# A minibinder in the cleft of an M10 metallopeptidase

The binder covers a cleft lined by a short strand, a histidine-bearing helix and several loops. This surface belongs to a Peptidase M10 metallopeptidase domain-containing protein from Bacillales, and the 65-residue minibinder meets it with an N-terminal loop, a strand and two helices. All structures and binding effects described here come from computation and have not been measured in a laboratory.

Target sequence: MQVSLHDRHPRTRIPSGNYINAQMWYSKNADTGGTGHTRITQYMREAESIFLSCDRSFSIRNVWAYPSGEDSYATLDTRLIAENIDVNDLSQDVFNVFDTIKRNFAEINVLVCFVEGRFFIKNGNPSNVVARAEPLGDDNYIVLISEKAEPLLLAHELGHVLNFSNQSGRADDPDPFPNDPDHNANRDNLMFPTPTGTNITPQQCNQFFNSKIIL

Starting binder, the current lead at the outset: EPVVFAGNHEVQMSLEQLQADLKALQDELKNDRDLMTPEEVAEVERRIATFKQIIASVKAELAAQ

In silico complex, binder last:
Amino acid sequence: MQVSLHDRHPRTRIPSGNYINAQMWYSKNADTGGTGHTRITQYMREAESIFLSCDRSFSIRNVWAYPSGEDSYATLDTRLIAENIDVNDLSQDVFNVFDTIKRNFAEINVLVCFVEGRFFIKNGNPSNVVARAEPLGDDNYIVLISEKAEPLLLAHELGHVLNFSNQSGRADDPDPFPNDPDHNANRDNLMFPTPTGTNITPQQCNQFFNSKIIL
Amino acid sequence: EPVVFAGNHEVQMSLEQLQADLKALQDELKNDRDLMTPEEVAEVERRIATFKQIIASVKAELAAQ
């Protein structure tokens, strides 16, 4: 079931264990296959499962309760298309989406937006980027996910979010490439730049679970 | 004072995966054109052109490193 933001809804219950306050959204026309609820559930479940390898856990809480009591999904009135979004110069529409949702749900730290299209622009050119995390200040983040991104990529972007330090302005990995401090140098690791594996080291686990947004 | 654009907070498809996906699209067009509408053919052709542009950009970026 598709729900618009102007529909006022109650908040979901507080989880019994550790959690992050998030909200999963589709930009306008981004759920063209009618799979919105299933895709959101799969991405959330896979991300929670991946971080379980740390022998610690958090759940991803969608703060906004949808009206049906079923697993519904939310759609924005704003159309966001990956091929029109430069990851190094995010459009004002992206920031306006976050501001609109934050005004209605102040406790959300992480907005995850599924956008139309496959590949983001980078420095004015087509690129191989399929997901992006953007820190917005005050422990607020937006995560953009294209149609091409696989489910594990939500966990990867959450890794950047959990690593982010307001003091440094960086999301440093404990075992990085020399010239890419945000990414892990081991190809089997979740934080590798083109990840296919889900390994998380003890140092990464400690850093992820020190994040202020895990409540 | 906050640093807004520090670091590389993104995930990329690898060059190898991009090349494999391009090959799959080219094979689809080669093998299945007769089963496709003109609109489907045009869409596959657009995707092929896009993959070629992305691969060229990735190769140029790698060569500059």

## The loops flanking the binder's strand

H9N leaves predicted binding essentially unchanged. Binder His9 pairs its backbone with target Ala133, lies against Pro135 and His160, and hydrogen-bonds to Asp182. Asparagine keeps the Ala133 and His160 contacts but gives up the others, which suggests that those side-chain interactions add little overall.

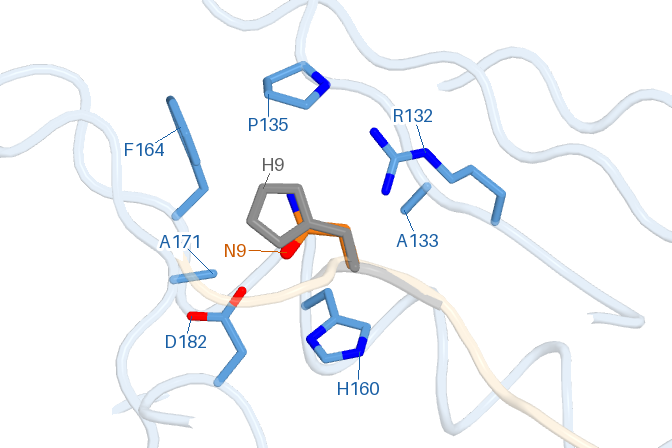
H9N near target Ala133, His160 and Asp182, with the old side chain gray, the new one orange and target residues blue. The close-ups each come from a single predicted structure, whose polar contacts are dashed; the text goes by what most predictions agree on, which may be fewer bonds.

With A6G, predicted binding is also about the same. Binder Ala6 only grazes target Gly169, Arg170 and Asp182. Glycine forms a backbone hydrogen bond with Gly169, but to no evident benefit.

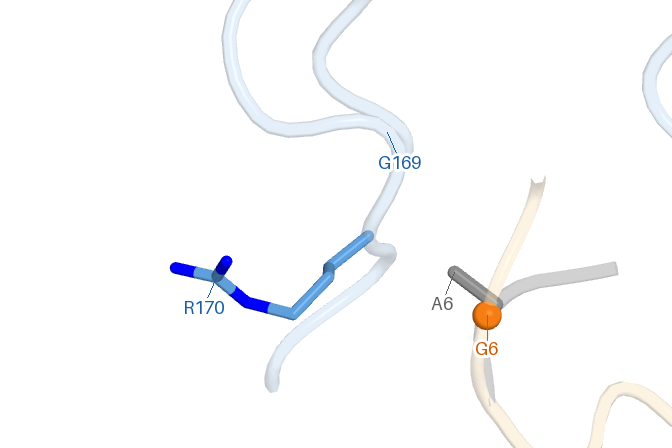
A6G beside target Gly169 and Arg170.

V3E makes little difference to predicted binding. Binder Val3 brushes target Phe164, Ser168 and Gly169, so there is little packing to lose. Glutamate finds no lasting partner, and binder Asn8 drops its hydrogen bond to target Asp180.

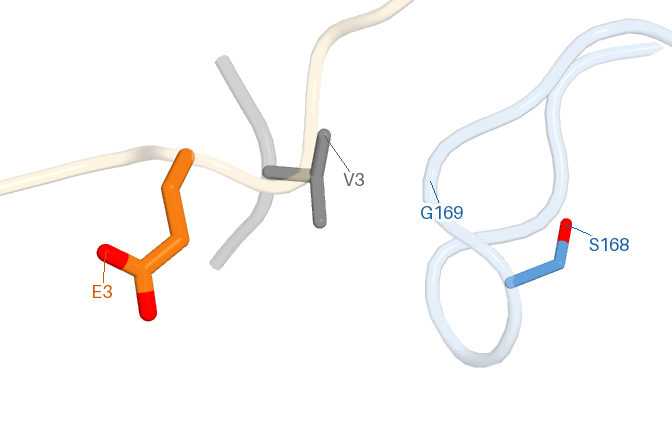
V3E with target Ser168 and Gly169.

The M13S design is expected to bind about as well as the current lead. Just past the strand, binder Met13 rests against target Phe119, Val130 and Lys148. Serine loses that packing, and the bond from binder His9 to target Asp182 goes too. The backbone hydrogen bonds to target Asn128 survive and may matter more than the side chain.

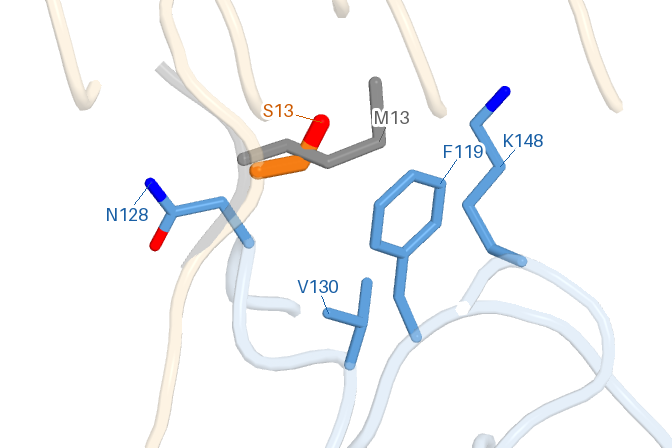
M13S among target Phe119, Asn128, Val130 and Lys148.

N8Y/M13Q/E43K reduces predicted binding. It replaces binder Asn8, which bonds to target Asp180 and Asp182, the hydrophobic Met13, and Glu43, which skims target Arg118 from the second helix. The new complex cannot be modelled reliably, so contacts cannot explain the loss. The starting design remains the current lead.

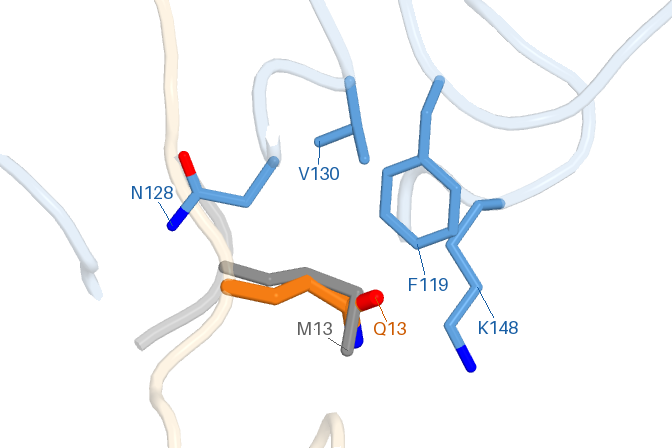
M13Q with target Phe119, Asn128, Val130 and Lys148.

## Along the floor of the cleft

H9G greatly improves predicted binding and becomes the current lead. Glycine sheds the ring's packing while keeping the backbone pairing with target Ala133 and bonding to Asp182 through its backbone. The binder's loop also resettles: Asn8 loses its earlier contacts, Val3 reaches target Phe192, and Phe5 meets target Phe177 and Asn179. Since asparagine here is neutral, the gain probably comes from the room or backbone freedom that having no side chain allows.

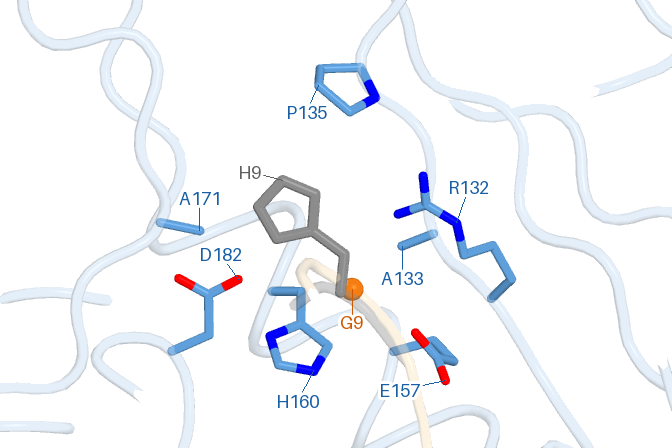
H9G near target Ala133, Pro135, His160 and Asp182.

G9H/Q12Y/I54M is expected to be a much weaker binder. In the current lead, strand residue Gln12 touches target Asn128 and Val129, while helix residue Ile54 sits against target Phe119 and the Pro126 to Asn128 loop. No dependable placement emerges for this design. Restoring histidine is a plausible cause, though the other edits may contribute.

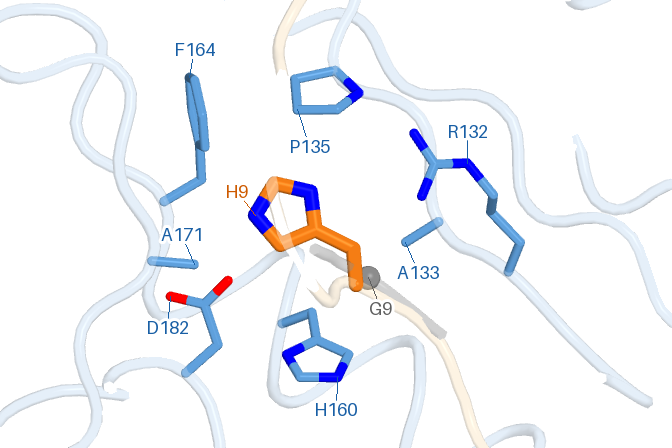
G9H near target Ala133, Pro135, His160 and Asp182.

Predicted binding is improved by V11A, which joins H9G in the current lead. Binder Val11 points toward target Leu153 and His156 and also touches Ala131 and Pro195. Alanine still contacts that leucine and histidine and keeps the backbone bonds to target Val130, Ala131 and Glu157. Next door, the backbone of binder Glu10 gains hydrogen bonds to target His156 and His160, so the smaller side chain may let the strand seat more closely.

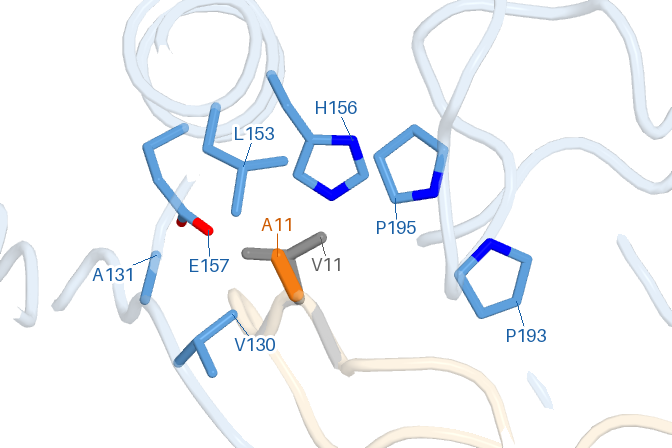
V11A with target Ala131, Leu153, His156 and Glu157.

N8H/E43Q/V58T lowers predicted binding and is not kept. At binder position 8, histidine trades a backbone bond to target Arg132 for one to Asp182. Gln43 loses a faint contact with target Arg118, and the more polar Thr58 scarcely reaches target Asn128, where valine packs. Binder Val3 and Phe5 also lose their aromatic partners, although Glu10 and Gln12 gain contacts. No one edit can be blamed.

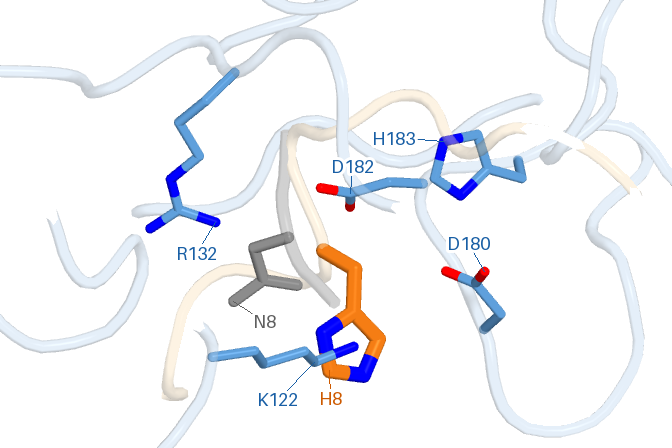
N8H near target Arg132, Asp180, Asp182 and His183.

For A6V/A11T/I54V, predicted binding is sharply reduced. Binder Val6 lacks alanine's backbone bond to target Asp180, and the shorter Val54 no longer reaches target Pro126. Thr11 hydrogen-bonds to target His156 and Glu157, yet binder Glu10 loses the backbone bonds that arrive with V11A. Threonine branches like valine, so crowding of the strand is a reasonable, though unisolated, explanation.

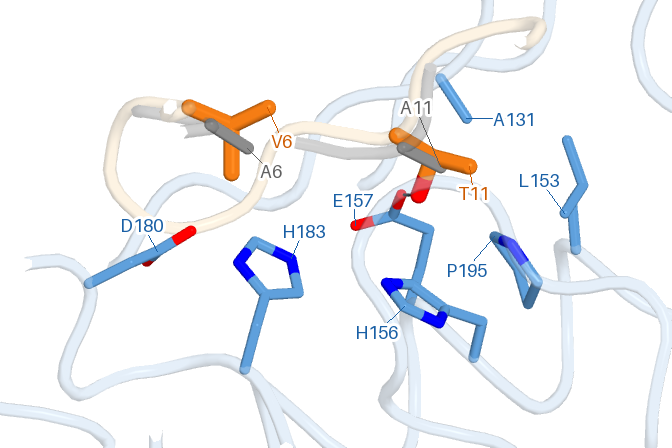
A11T and A6V with target His156, Glu157, Asp180 and His183.

## The strand's edge and the helix face

Q12L leaves predicted binding unchanged, and the current lead stays as it is. Like binder Gln12, leucine touches target Asn128 and pairs its backbone with Pro193. It adds nonpolar packing against target Val129 and Pro193, apparently too little to matter alone.

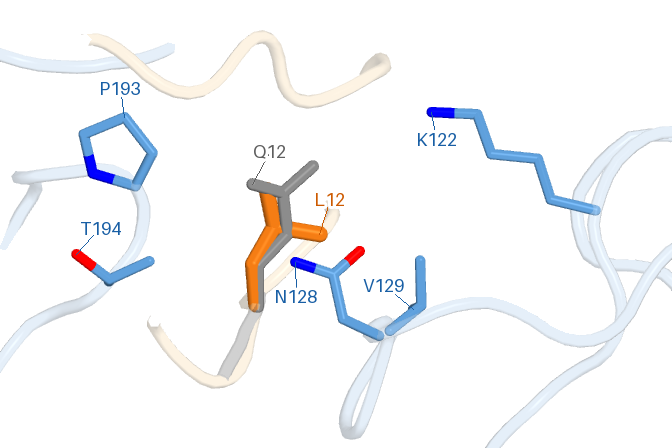
Q12L beside target Asn128, Val129 and Pro193.

F5K/Q12L/F51L is expected to be a stronger binder, and all three edits pass into the current lead. Binder Lys5 gives up phenylalanine's contacts with target Phe177 and Asp180 but hydrogen-bonds to the backbone of Asn179. Leu12 adds target Val129, and Leu51 takes over the contact with target Phe119. Elsewhere, binder Val3, Met13 and Leu18 gain packing against target Pro193, Val130 and Asn128, respectively. Because Q12L alone is neutral, the gain presumably needs at least one of the other edits.

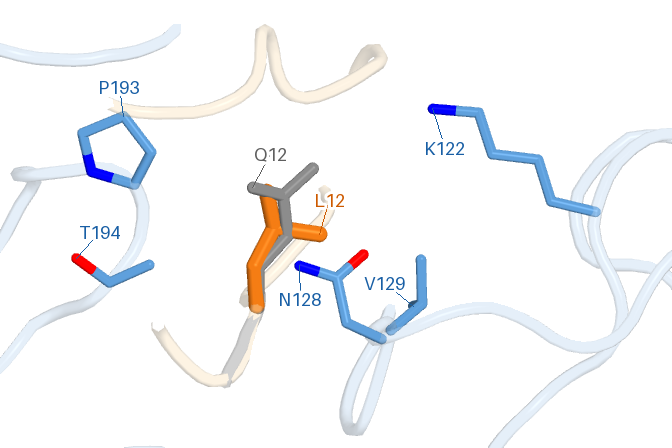
Q12L with target Lys122, Asn128, Val129 and Pro193.

R47H has no appreciable effect on predicted binding and is not carried forward. Binder Arg47, on the second helix, lies against target Arg118. Histidine keeps the contact without the close pairing of positive charges, suggesting that this repulsion costs little.

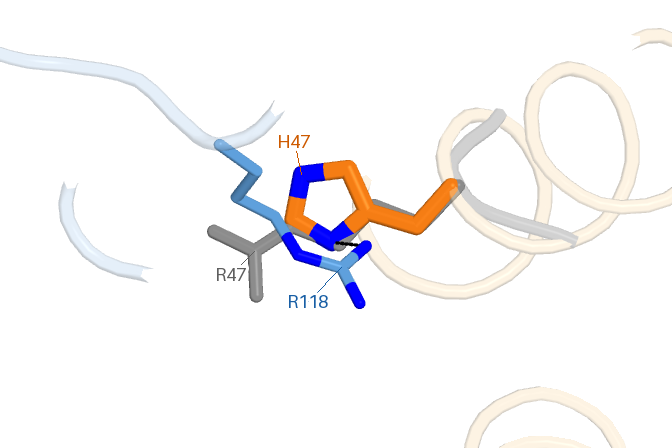
R47H next to target Arg118.

## Around the rim of the site

G7A reduces predicted binding. In the binder's loop, Gly7 lightly brushes target Lys122 and His183, whereas alanine leans on Arg170. Binder Lys5 loses its bond to target Asn179, and target Arg118 switches its salt bridge from binder Asp21 to Glu43. The added methyl group may push the loop into a less suitable shape.

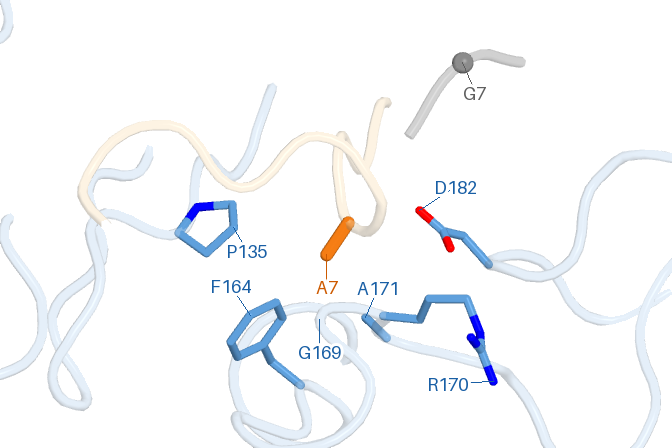
G7A near target Gly169, Arg170 and Asp182, with the old binder laid onto the new pose.

The E10K design is expected to be a weaker binder. On the binder's strand, Glu10 forms a salt bridge with target Lys122. Lysine loses that bridge and the backbone bond to target His160, and it brings a positive charge close to Arg132. New contacts with target Val87 and Asn88 apparently fail to offset the charge mismatch.

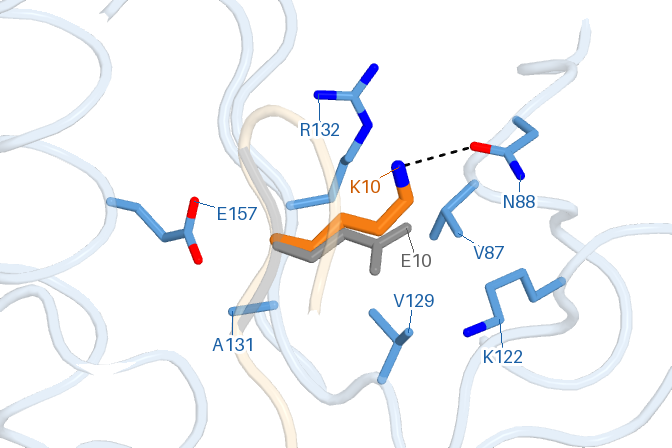
E10K among target Val87, Asn88, Lys122 and Arg132.

With D21E/L51E/I54L, predicted binding is reduced. On the binder's first helix, Glu21 keeps aspartate's salt bridge to target Lys148 but loses the one to Arg118. Binder Glu51 bridges to that arginine instead, while placing a carboxylate against hydrophobic Phe119 of the target. Binder Leu54 and Leu18 both lose contact with target Asn128. Poorer packing across this face is plausible, but the edits cannot be separated.

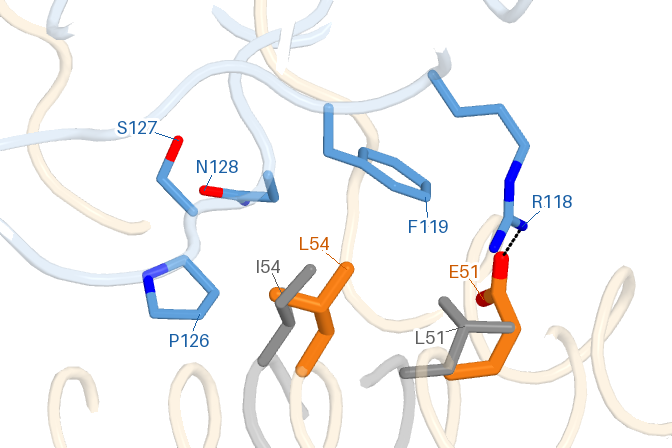
I54L and L51E with target Arg118, Phe119, Pro126 and Asn128.

## The whole interface

The best design of the series carries F5K/H9G/V11A/Q12L/F51L. Its interface is modelled with confidence, and it is expected to be a much stronger binder than the start.

Final sequence: EPVVKAGNGEALMSLEQLQADLKALQDELKNDRDLMTPEEVAEVERRIATLKQIIASVKAELAAQ

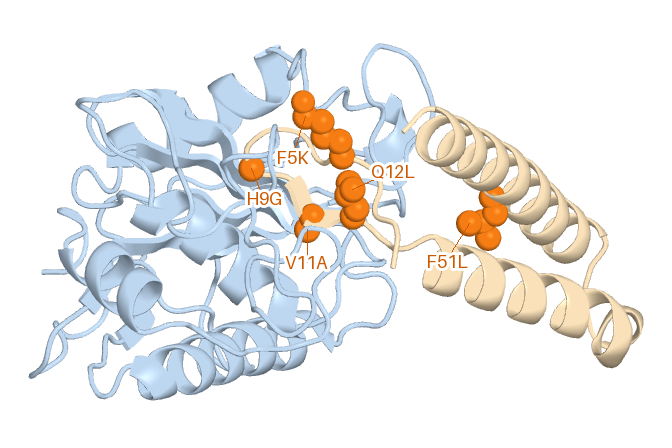
The final complex, with the target pale blue, the binder pale orange and side chains that differ from the start as orange spheres.

The predictions favor a binder whose residues 9 to 13 lie along the cleft, held largely by backbone hydrogen bonds. The clearest preferences are glycine at 9, a small alanine at 11 and glutamate over lysine at 10, facing target Lys122. Glycine is also preferred at binder position 7, while Lys5, Leu12 and Leu51 are supported only as a set.

On the helices, the favored design keeps hydrophobic Leu18, Leu51 and Ile54 against target Phe119, and Asp21 paired with target Arg118 and Lys148, though these preferences rest on modelled contacts and combined edits. The predictions argue against larger side chains at binder positions 7 and 9, branching at 11, a positive charge at 10 and, more tentatively, an acidic residue at 51.